# Substitutions in a minibinder against a Symbiodiniaceae HPt domain

A phenylalanine on a helix of the target meets side chains from across the β-sheet of the starting binder. The target is an HPt domain-containing protein from Symbiodiniaceae, possibly represented here by a single domain, and the binder is an 83-residue minibinder.

Target sequence: MPDPGQCEPALRHMDWTRAMGNHQREEQLRAFLAEYPADLRRKVQEMEQALLNKDFNRLQEAAQQVMGSSSFVAAMQLHDLAMQLEEAIDLETGSIPEKTQKVVEEAQELEKELIQAGFVHKDEPSRSQSNSKACCNVS

Starting binder sequence: MKIEVYLYESASGNIHALIQKEPYIILFKMDKKGNIFEVNSNSEEFAELFVELAKEELKKAKTFKEYRKVMRETFKKVIEKLQ

In silico complex, binder last:
């Protein structure tokens, strides 16, 4: 795949430039992003299960891990939502289910965006993208 | 003055760490035995000292709380040595 210097992905749920500052090299950020959506999905499932079981220690731990991994990719909305959930658990407010759902929804949107942008290569691309082409300024 | 420590466990079972306080940032992976690998930092000197000082302590740690404590303490020690 060619150097994407002028064809940065149009990402709404993460800040590519800031994430590059964390990883220093694009190849390392891309390697992280190849695994990250699956890891994020697993954590979201753990959060949903913890909430159903009213296991707030597990919920808080999962929120901390979502906040941590979102910092790696500069997914700042997801990070802020996970932080707000963690704080709500500490303060024992009545908004924990609502805040958990906000984290789940943002995580799902981020996952969709990263899969659609081609960072996770699955077996069946929905739009017949069989050979990755260079990202370019025009399209 | 807060040192930010972010950890998460990937599906492969490795633990990813991001630790930062301006002007330094370090990222790495660690297995469950405490072996550090794939280290990235904005300062090679910082990263070398960090890994050297954290190695044995991370092998003793068993929980995410303990990992955070070791990483935060190590980060502080390296800052002090580089001053």
């Amino acid at each position: 795949m060619p150097d994407p210097g002028q064809c940065e992905p149009a990402l709404r749920h993460m800040d590519w430039t800031r994430a590059m500052g964390n990883h220093q090299r694009e190849e390392q950020l891309r390697a992280f992003l190849a695994e990250y959506p699956a890891d994020l999905r697993r954590k979201v499932q753990e959060m949903e299960q913890a909430l159903l079981n009213k296991d707030f220690n597990r919920l808080q731990e999962a929120a901390q891990q979502v906040m941590g991994s979102s910092s790696f990719v500069a997914a700042m909305q997801l990070h802020d939502l996970a932080m707000q959930l963690e704080e709500a658990i500490d303060l024992e407010t009545g908004s924990i289910p609502e805040k958990t759902q906000k984290v789940v929804e943002e995580a799902q949107e981020l996952e969709k965006e990263l899969i659609q942008a081609g960072f996770v290569h699955k077996d069946e691309p929905s739009r017949s993208q069989s050979n990755s082409k260079a990202c370019c300024n025009v399209s | 003055m807060k040192i930010e420590v972010y950890l998460y466990e990937s599906a492969s079972g490795n633990i990813h760490a991001l630790i930062q306080k301006e002007p330094y940032i370090i990222l790495f992976k660690m297995d469950k035995k405490g072996n550090i690998f794939e280290v990235n930092s904005n300062s090679e000197e910082f990263a070398e000292l960090f890994v050297e000082l954290a190695k044995e302590e991370l092998k003793k740690a068993k929980t995410f709380k303990e990992y955070r404590k070791v990483m935060r303490e190590t980060f502080k020690k390296v800052i002090e040595k580089l001053q």

That phenylalanine, target Phe72, contacts binder Tyr8, His16, Leu18 and Leu27. All structures and binding outcomes described here are predicted, and none is measured. Each mutant is made from the best design so far, called the parent, and is ranked against it.

## Glu9 to Met

Binder Glu9, on the first strand, only grazes target Lys43 and Gln65. With Met in its place, the mutant ranks level with the parent and is not kept. Met9 makes a backbone hydrogen bond to target Gln65, and binder Ala11 gains contact with target Arg42. Backbone bonding needs no particular side chain, which may explain the tolerance.

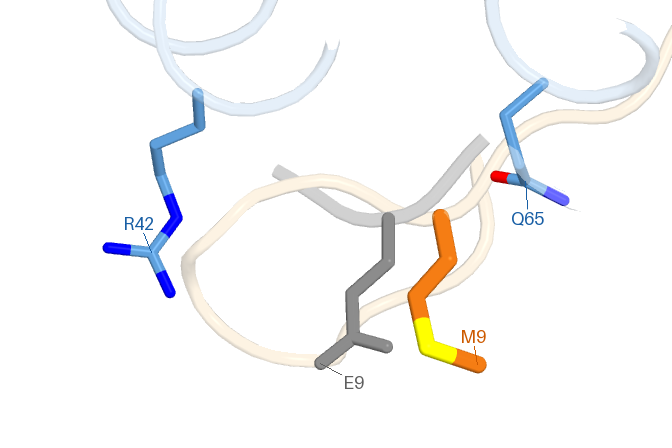
Glu9 to Met is shown with target Arg42 and Gln65, with the old side chain gray, the new one orange and target residues blue. The close-ups each come from a single predicted structure, whose polar contacts are dashed; only those that persist from model to model count as bonds in the text.

## Tyr8 to His and Ala17 to Val

On the first strand, binder Tyr8 lies against target Phe32, Asp39, Gln65, Ser69 and Phe72, while Ala17 on the second strand just reaches target Phe72. The double mutant ranks lower. It cannot be placed reliably on the target, so its contacts are unknown. The smaller, more polar His may suit the target's phenylalanines poorly, but Val17 could also contribute.

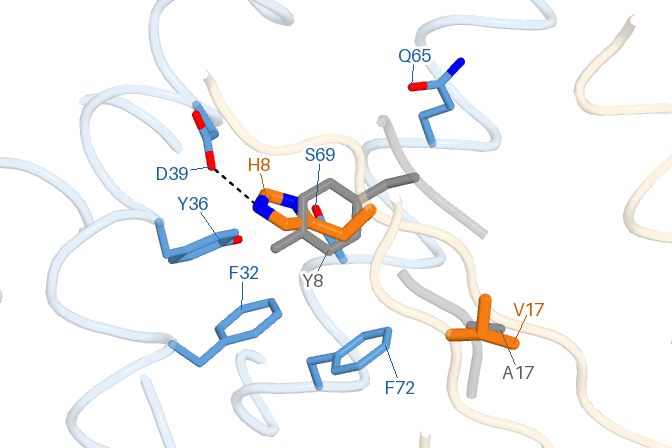
Tyr8 to His and Ala17 to Val are shown with target Phe32, Tyr36, Asp39, Gln65, Ser69 and Phe72.

## His16 to Tyr

Binder His16 extends from the second strand to target Phe32 and Phe72. Tyr is predicted to be tolerated, with no gain, and the parent stands. The new ring keeps both aromatic partners and adds a hydrogen bond to target Glu35. That bond may do little more than replace bonds to water.

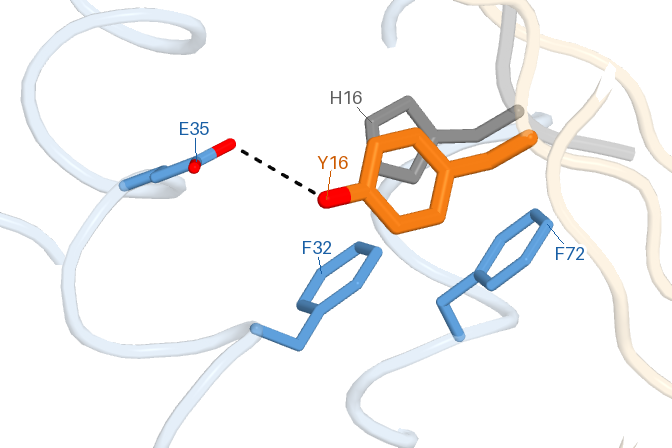
His16 to Tyr is shown with target Phe32, Glu35 and Phe72.

## Tyr8 to Phe

This substitution removes the hydroxyl from binder Tyr8, which contacts target Phe32 and Phe72 along with the polar Asp39, Gln65 and Ser69. The mutant scores above the parent and replaces it. Phe8 rests against target Phe32 and Ser69, so the gain does not come from added contacts. A plausible reason is that the hydroxyl is costly to bury here, and a nonpolar ring avoids that cost.

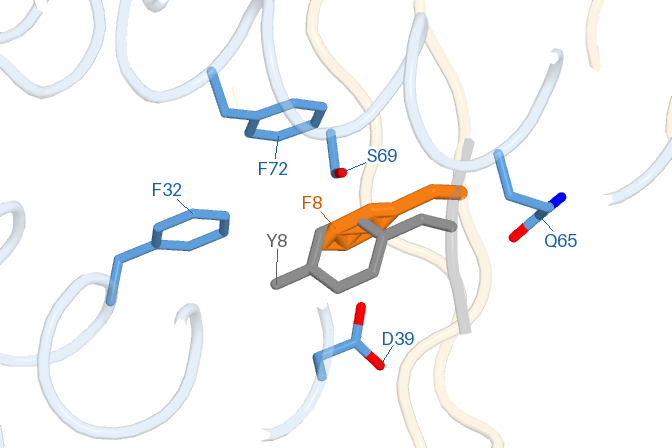
Tyr8 to Phe is shown with target Phe32, Asp39, Gln65, Ser69 and Phe72.

## Gln20 to Leu and Leu27 to Ser

Binder Gln20, on the second strand, brushes target Asn22, and Leu27, on the third, sits against target Asn22, His23 and Phe72. Together the substitutions rank worse and are dropped. Leu20 remains marginal to Asn22, and Ser27 makes no consistent contact with the target. Lost hydrophobic packing at position 27 is the likelier cause, although neither change is tested alone.

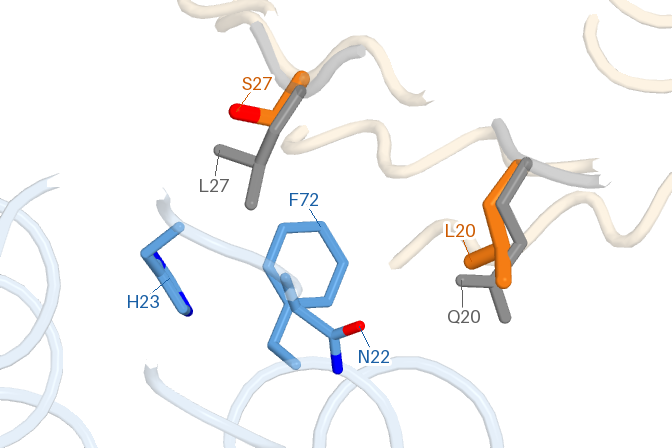
Gln20 to Leu and Leu27 to Ser are shown with target Asn22, His23 and Phe72.

## Phe64 to Ala

Phe64, on the binder's second helix, makes only slight contact with target Gln65 in this parent. Truncation to Ala is predicted to be severely damaging. No dependable model of the complex emerges, and so slight a contact does not explain the loss. The ring may instead support the binder's own fold or brace nearby interface residues.

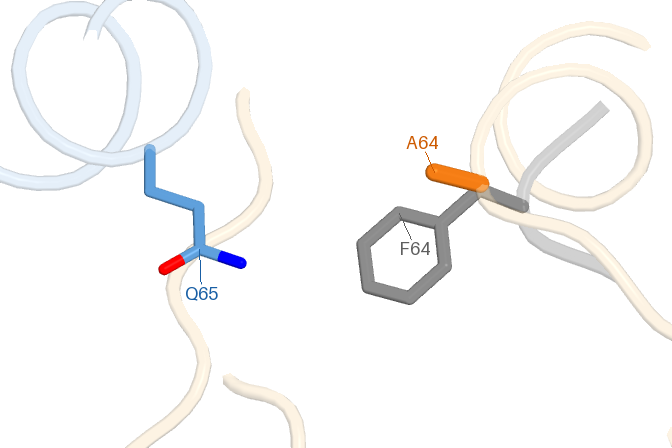
Phe64 to Ala is shown with target Gln65.

## Tyr6 to Phe

Binder Tyr6, on the first strand, leans on target Ser71. The Phe mutant scores about the same as the parent, so Tyr6 stays. Phe6 preserves the Ser71 contact, which suggests that the ring supplies the packing and the hydroxyl matters little.

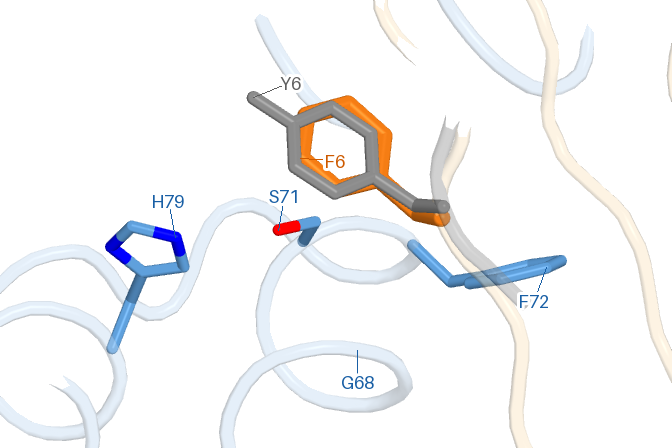
Tyr6 to Phe is shown with target Gly68, Ser71, Phe72 and His79.

## Ile25 to Val and Leu27 to Ile

Both positions lie on the binder's third strand, where Ile25 contacts target Asn22 and Leu27 contacts target Asn22, His23 and Phe72. This mutant ranks far higher and becomes the parent. Val25 only skims target Gly21, Asn22 and Gln24, while Ile27 retains His23 and Phe72. Both side chains thus ease away from Asn22 while staying hydrophobic, perhaps relieving crowding at that polar residue. The gain cannot be assigned to either substitution alone.

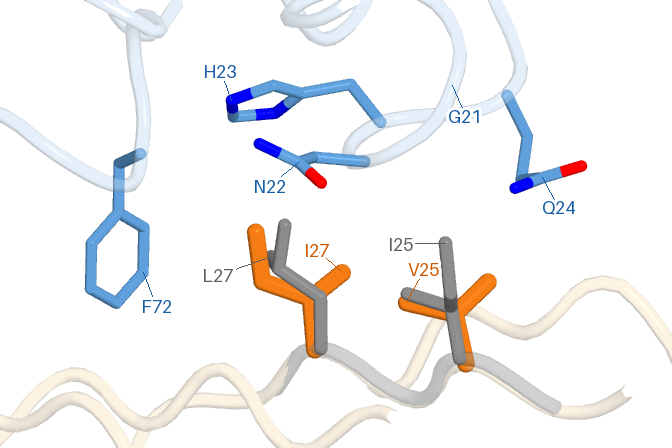
Ile25 to Val and Leu27 to Ile are shown with target Gly21, Asn22, His23, Gln24 and Phe72.

## Phe8 to Val and Gln20 to Tyr

Binder Phe8 now contacts target Phe32, Ser69 and Phe72, and binder Gln20 still lies at the fringe of target Asn22. The pair of substitutions scores far below the parent. The binding arrangement is too uncertain to read contacts from. Val is probably too short to fill the space left by the ring, though the bulky Tyr20 may add to the damage.

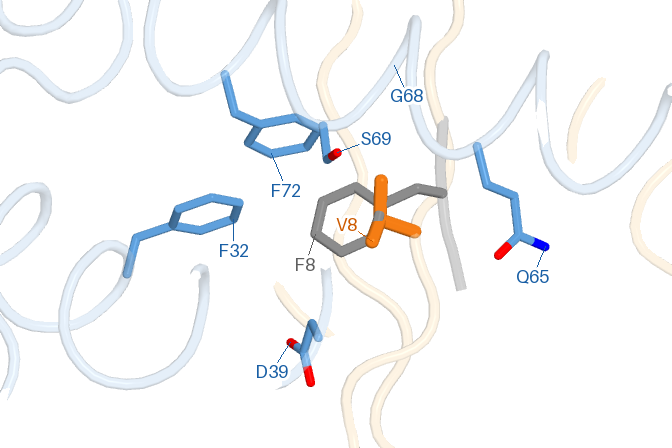
Phe8 to Val is shown with target Phe32, Asp39, Gln65, Gly68, Ser69 and Phe72.

## Ser41 to Lys and Asn42 to Glu

Ser41 and Asn42 occupy a binder loop, each in glancing contact with target Gln24. The mutant ranks far worse. It has no reliable placement on the target, and the parent's light contacts offer little explanation. Ser and Asn often stabilize turns and helix starts, so longer, charged replacements might distort the loop.

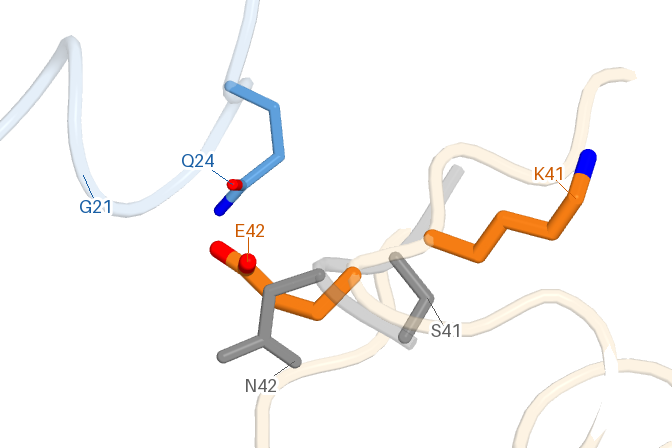
Ser41 to Lys and Asn42 to Glu are shown with target Gly21 and Gln24, with the mutant laid onto the parent's pose.

## Gln20 to Lys

Binder Gln20, which scarcely reaches target Asn22 from the second strand, is here changed alone. Lys is predicted to be advantageous and is carried forward. Lys20 forms a hydrogen bond to Asn22, and backbone hydrogen bonds appear from binder Glu9 to target Arg42 and from binder Ala11 to target Asp39. The longer, flexible side chain probably brings a donor within range of Asn22, something neither Gln nor Leu achieves in the models.

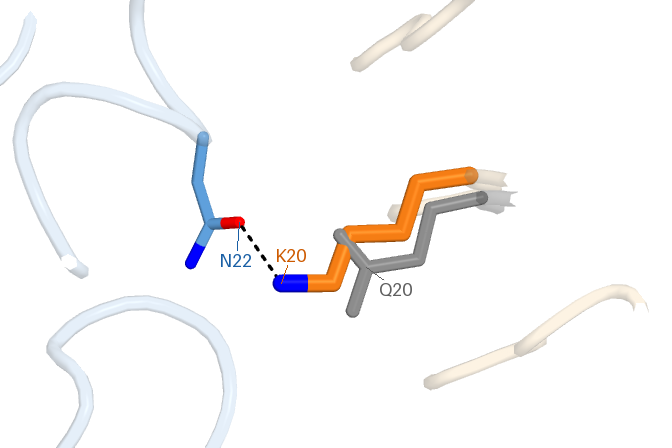
Gln20 to Lys is shown with target Asn22.

## Ile27 to Lys

From the third strand, binder Ile27 presses against target His23 and Phe72. With Lys there, the design ranks far lower. Lys27 reaches the same partners, while binder Glu9 loses its backbone bond to target Arg42. The likely penalty is the burial of a charge at a site suited to a branched hydrophobic side chain.

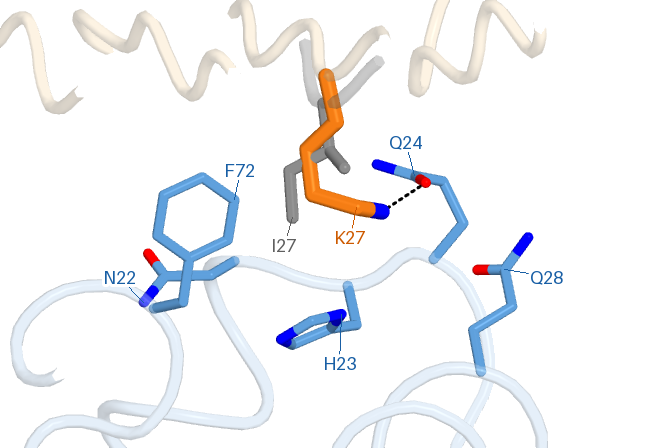
Ile27 to Lys is shown with target Asn22, His23, Gln24, Gln28 and Phe72.

## Ala17 to Met

Binder Ala17, on the second strand, has minimal contact with target Phe72. Met leaves the ranking essentially unchanged and is not adopted. The larger side chain engages Phe72 no more closely, probably because it points away from the binding face. The backbone bonds of binder Glu9 to target Arg42 and binder Ala11 to target Asp39 both disappear, which suggests that neither is essential.

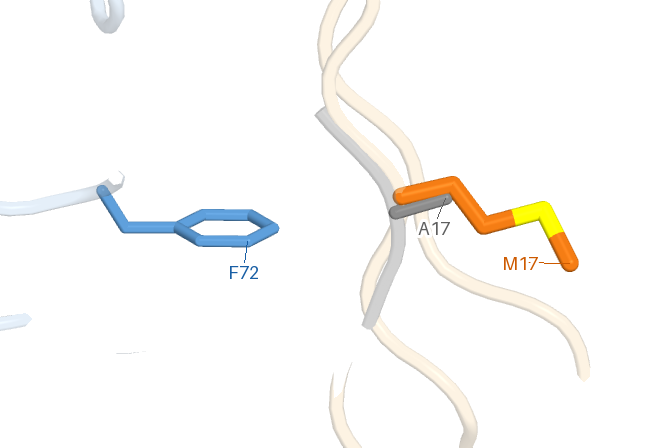
Ala17 to Met is shown with target Phe72.

## Glu9 to Ala

In this parent, binder Glu9 makes backbone hydrogen bonds to target Arg42, Lys43 and Gln65. Ala is predicted to be tolerated without benefit, so the parent is retained. Ala9 keeps the bonds to Lys43 and Gln65 but not Arg42, and binder Ala11 loses its bond to target Asp39. As with Met, the result points to a position that works through its main chain.

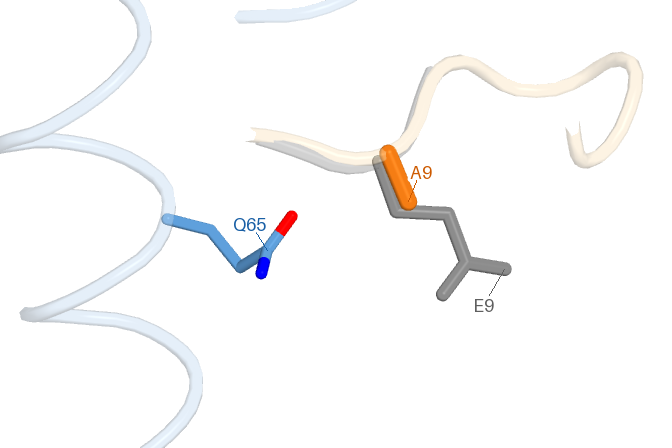
Glu9 to Ala is shown with target Gln65.

## Val25 to Ala

Binder Val25, on the third strand, lightly contacts target Gly21, Asn22 and Gln24. The Ala mutant scores far below the parent. Ala25 still grazes Gly21 and Gln24 but misses Asn22, and the backbone bond from binder Glu9 to target Arg42 is lost. These small changes hardly account for the drop. Val and Ile both favor β-strands more than Ala does, so a branched side chain may be needed to hold the sheet in shape.

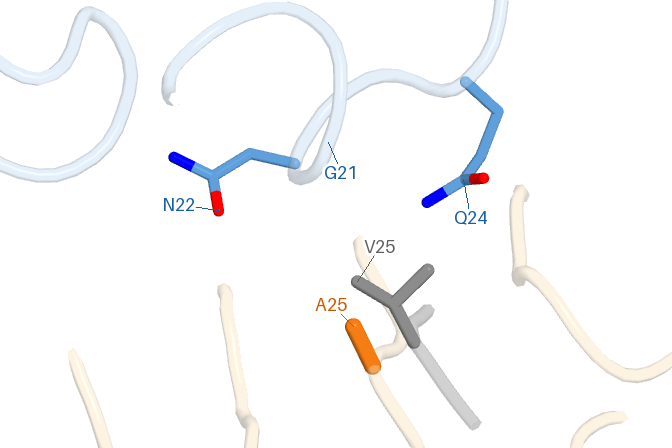
Val25 to Ala is shown with target Gly21, Asn22 and Gln24.

## Phe8 to Leu

Binder Phe8 sits among target Phe32, Gln65, Gly68, Ser69 and Phe72 in the current parent. Replacing it with Leu is predicted to be strongly damaging. Leu8 retains only Phe32 and Ser69, and binder Glu9 again loses its backbone bond to target Arg42. Hydrophobicity alone appears insufficient, and the site seems to favor a broad, nonpolar ring, consistent with the Tyr, His and Val variants.

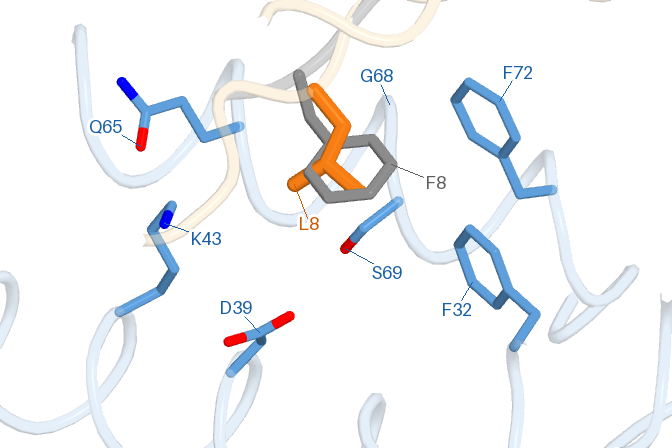
Phe8 to Leu is shown with target Phe32, Asp39, Lys43, Gln65, Gly68, Ser69 and Phe72.

## The final design

The best design combines Tyr8 to Phe, Gln20 to Lys, Ile25 to Val and Leu27 to Ile. It ranks far higher than the starting binder, and its interface is predicted with confidence.

Final binder sequence: MKIEVYLFESASGNIHALIKKEPYVIIFKMDKKGNIFEVNSNSEEFAELFVELAKEELKKAKTFKEYRKVMRETFKKVIEKLQ

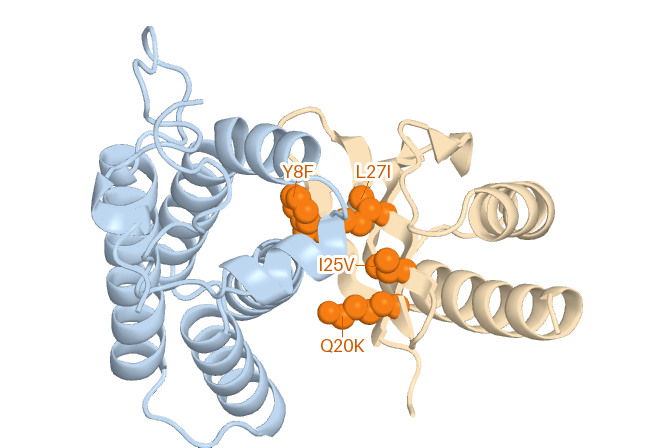
The final complex is shown with the target pale blue, the binder pale orange and the side chains that differ from the start as orange spheres.

## What the target favors

The predictions favor a sheet that covers target Phe32 and Phe72 with well-fitted, largely nonpolar side chains. Binder position 8 does best with Phe, and position 27 with a branched hydrophobic residue against target His23 and Phe72, the best tested pairing being Ile27 with Val25. Binder His16 and Leu18 complete the packing around Phe72. Beside this patch, Lys is favored at binder position 20 as a hydrogen bond donor to target Asn22.

Binder residues 9 to 11 add backbone hydrogen bonds to target Asp39, Arg42, Lys43 and Gln65, and binder Asn40 bonds to the backbone of target His23. There is latitude at several binder positions, with Met or Ala accepted at 9, Phe at 6, Tyr at 16 and Met at 17.

The predictions disfavor a smaller or aliphatic residue at binder position 8, Lys and probably small polar residues at 27, and Ala at 25 or 64. They also disfavor the charged pair Lys41 and Glu42. Light contact with the target is therefore no assurance that a binder position can be changed freely.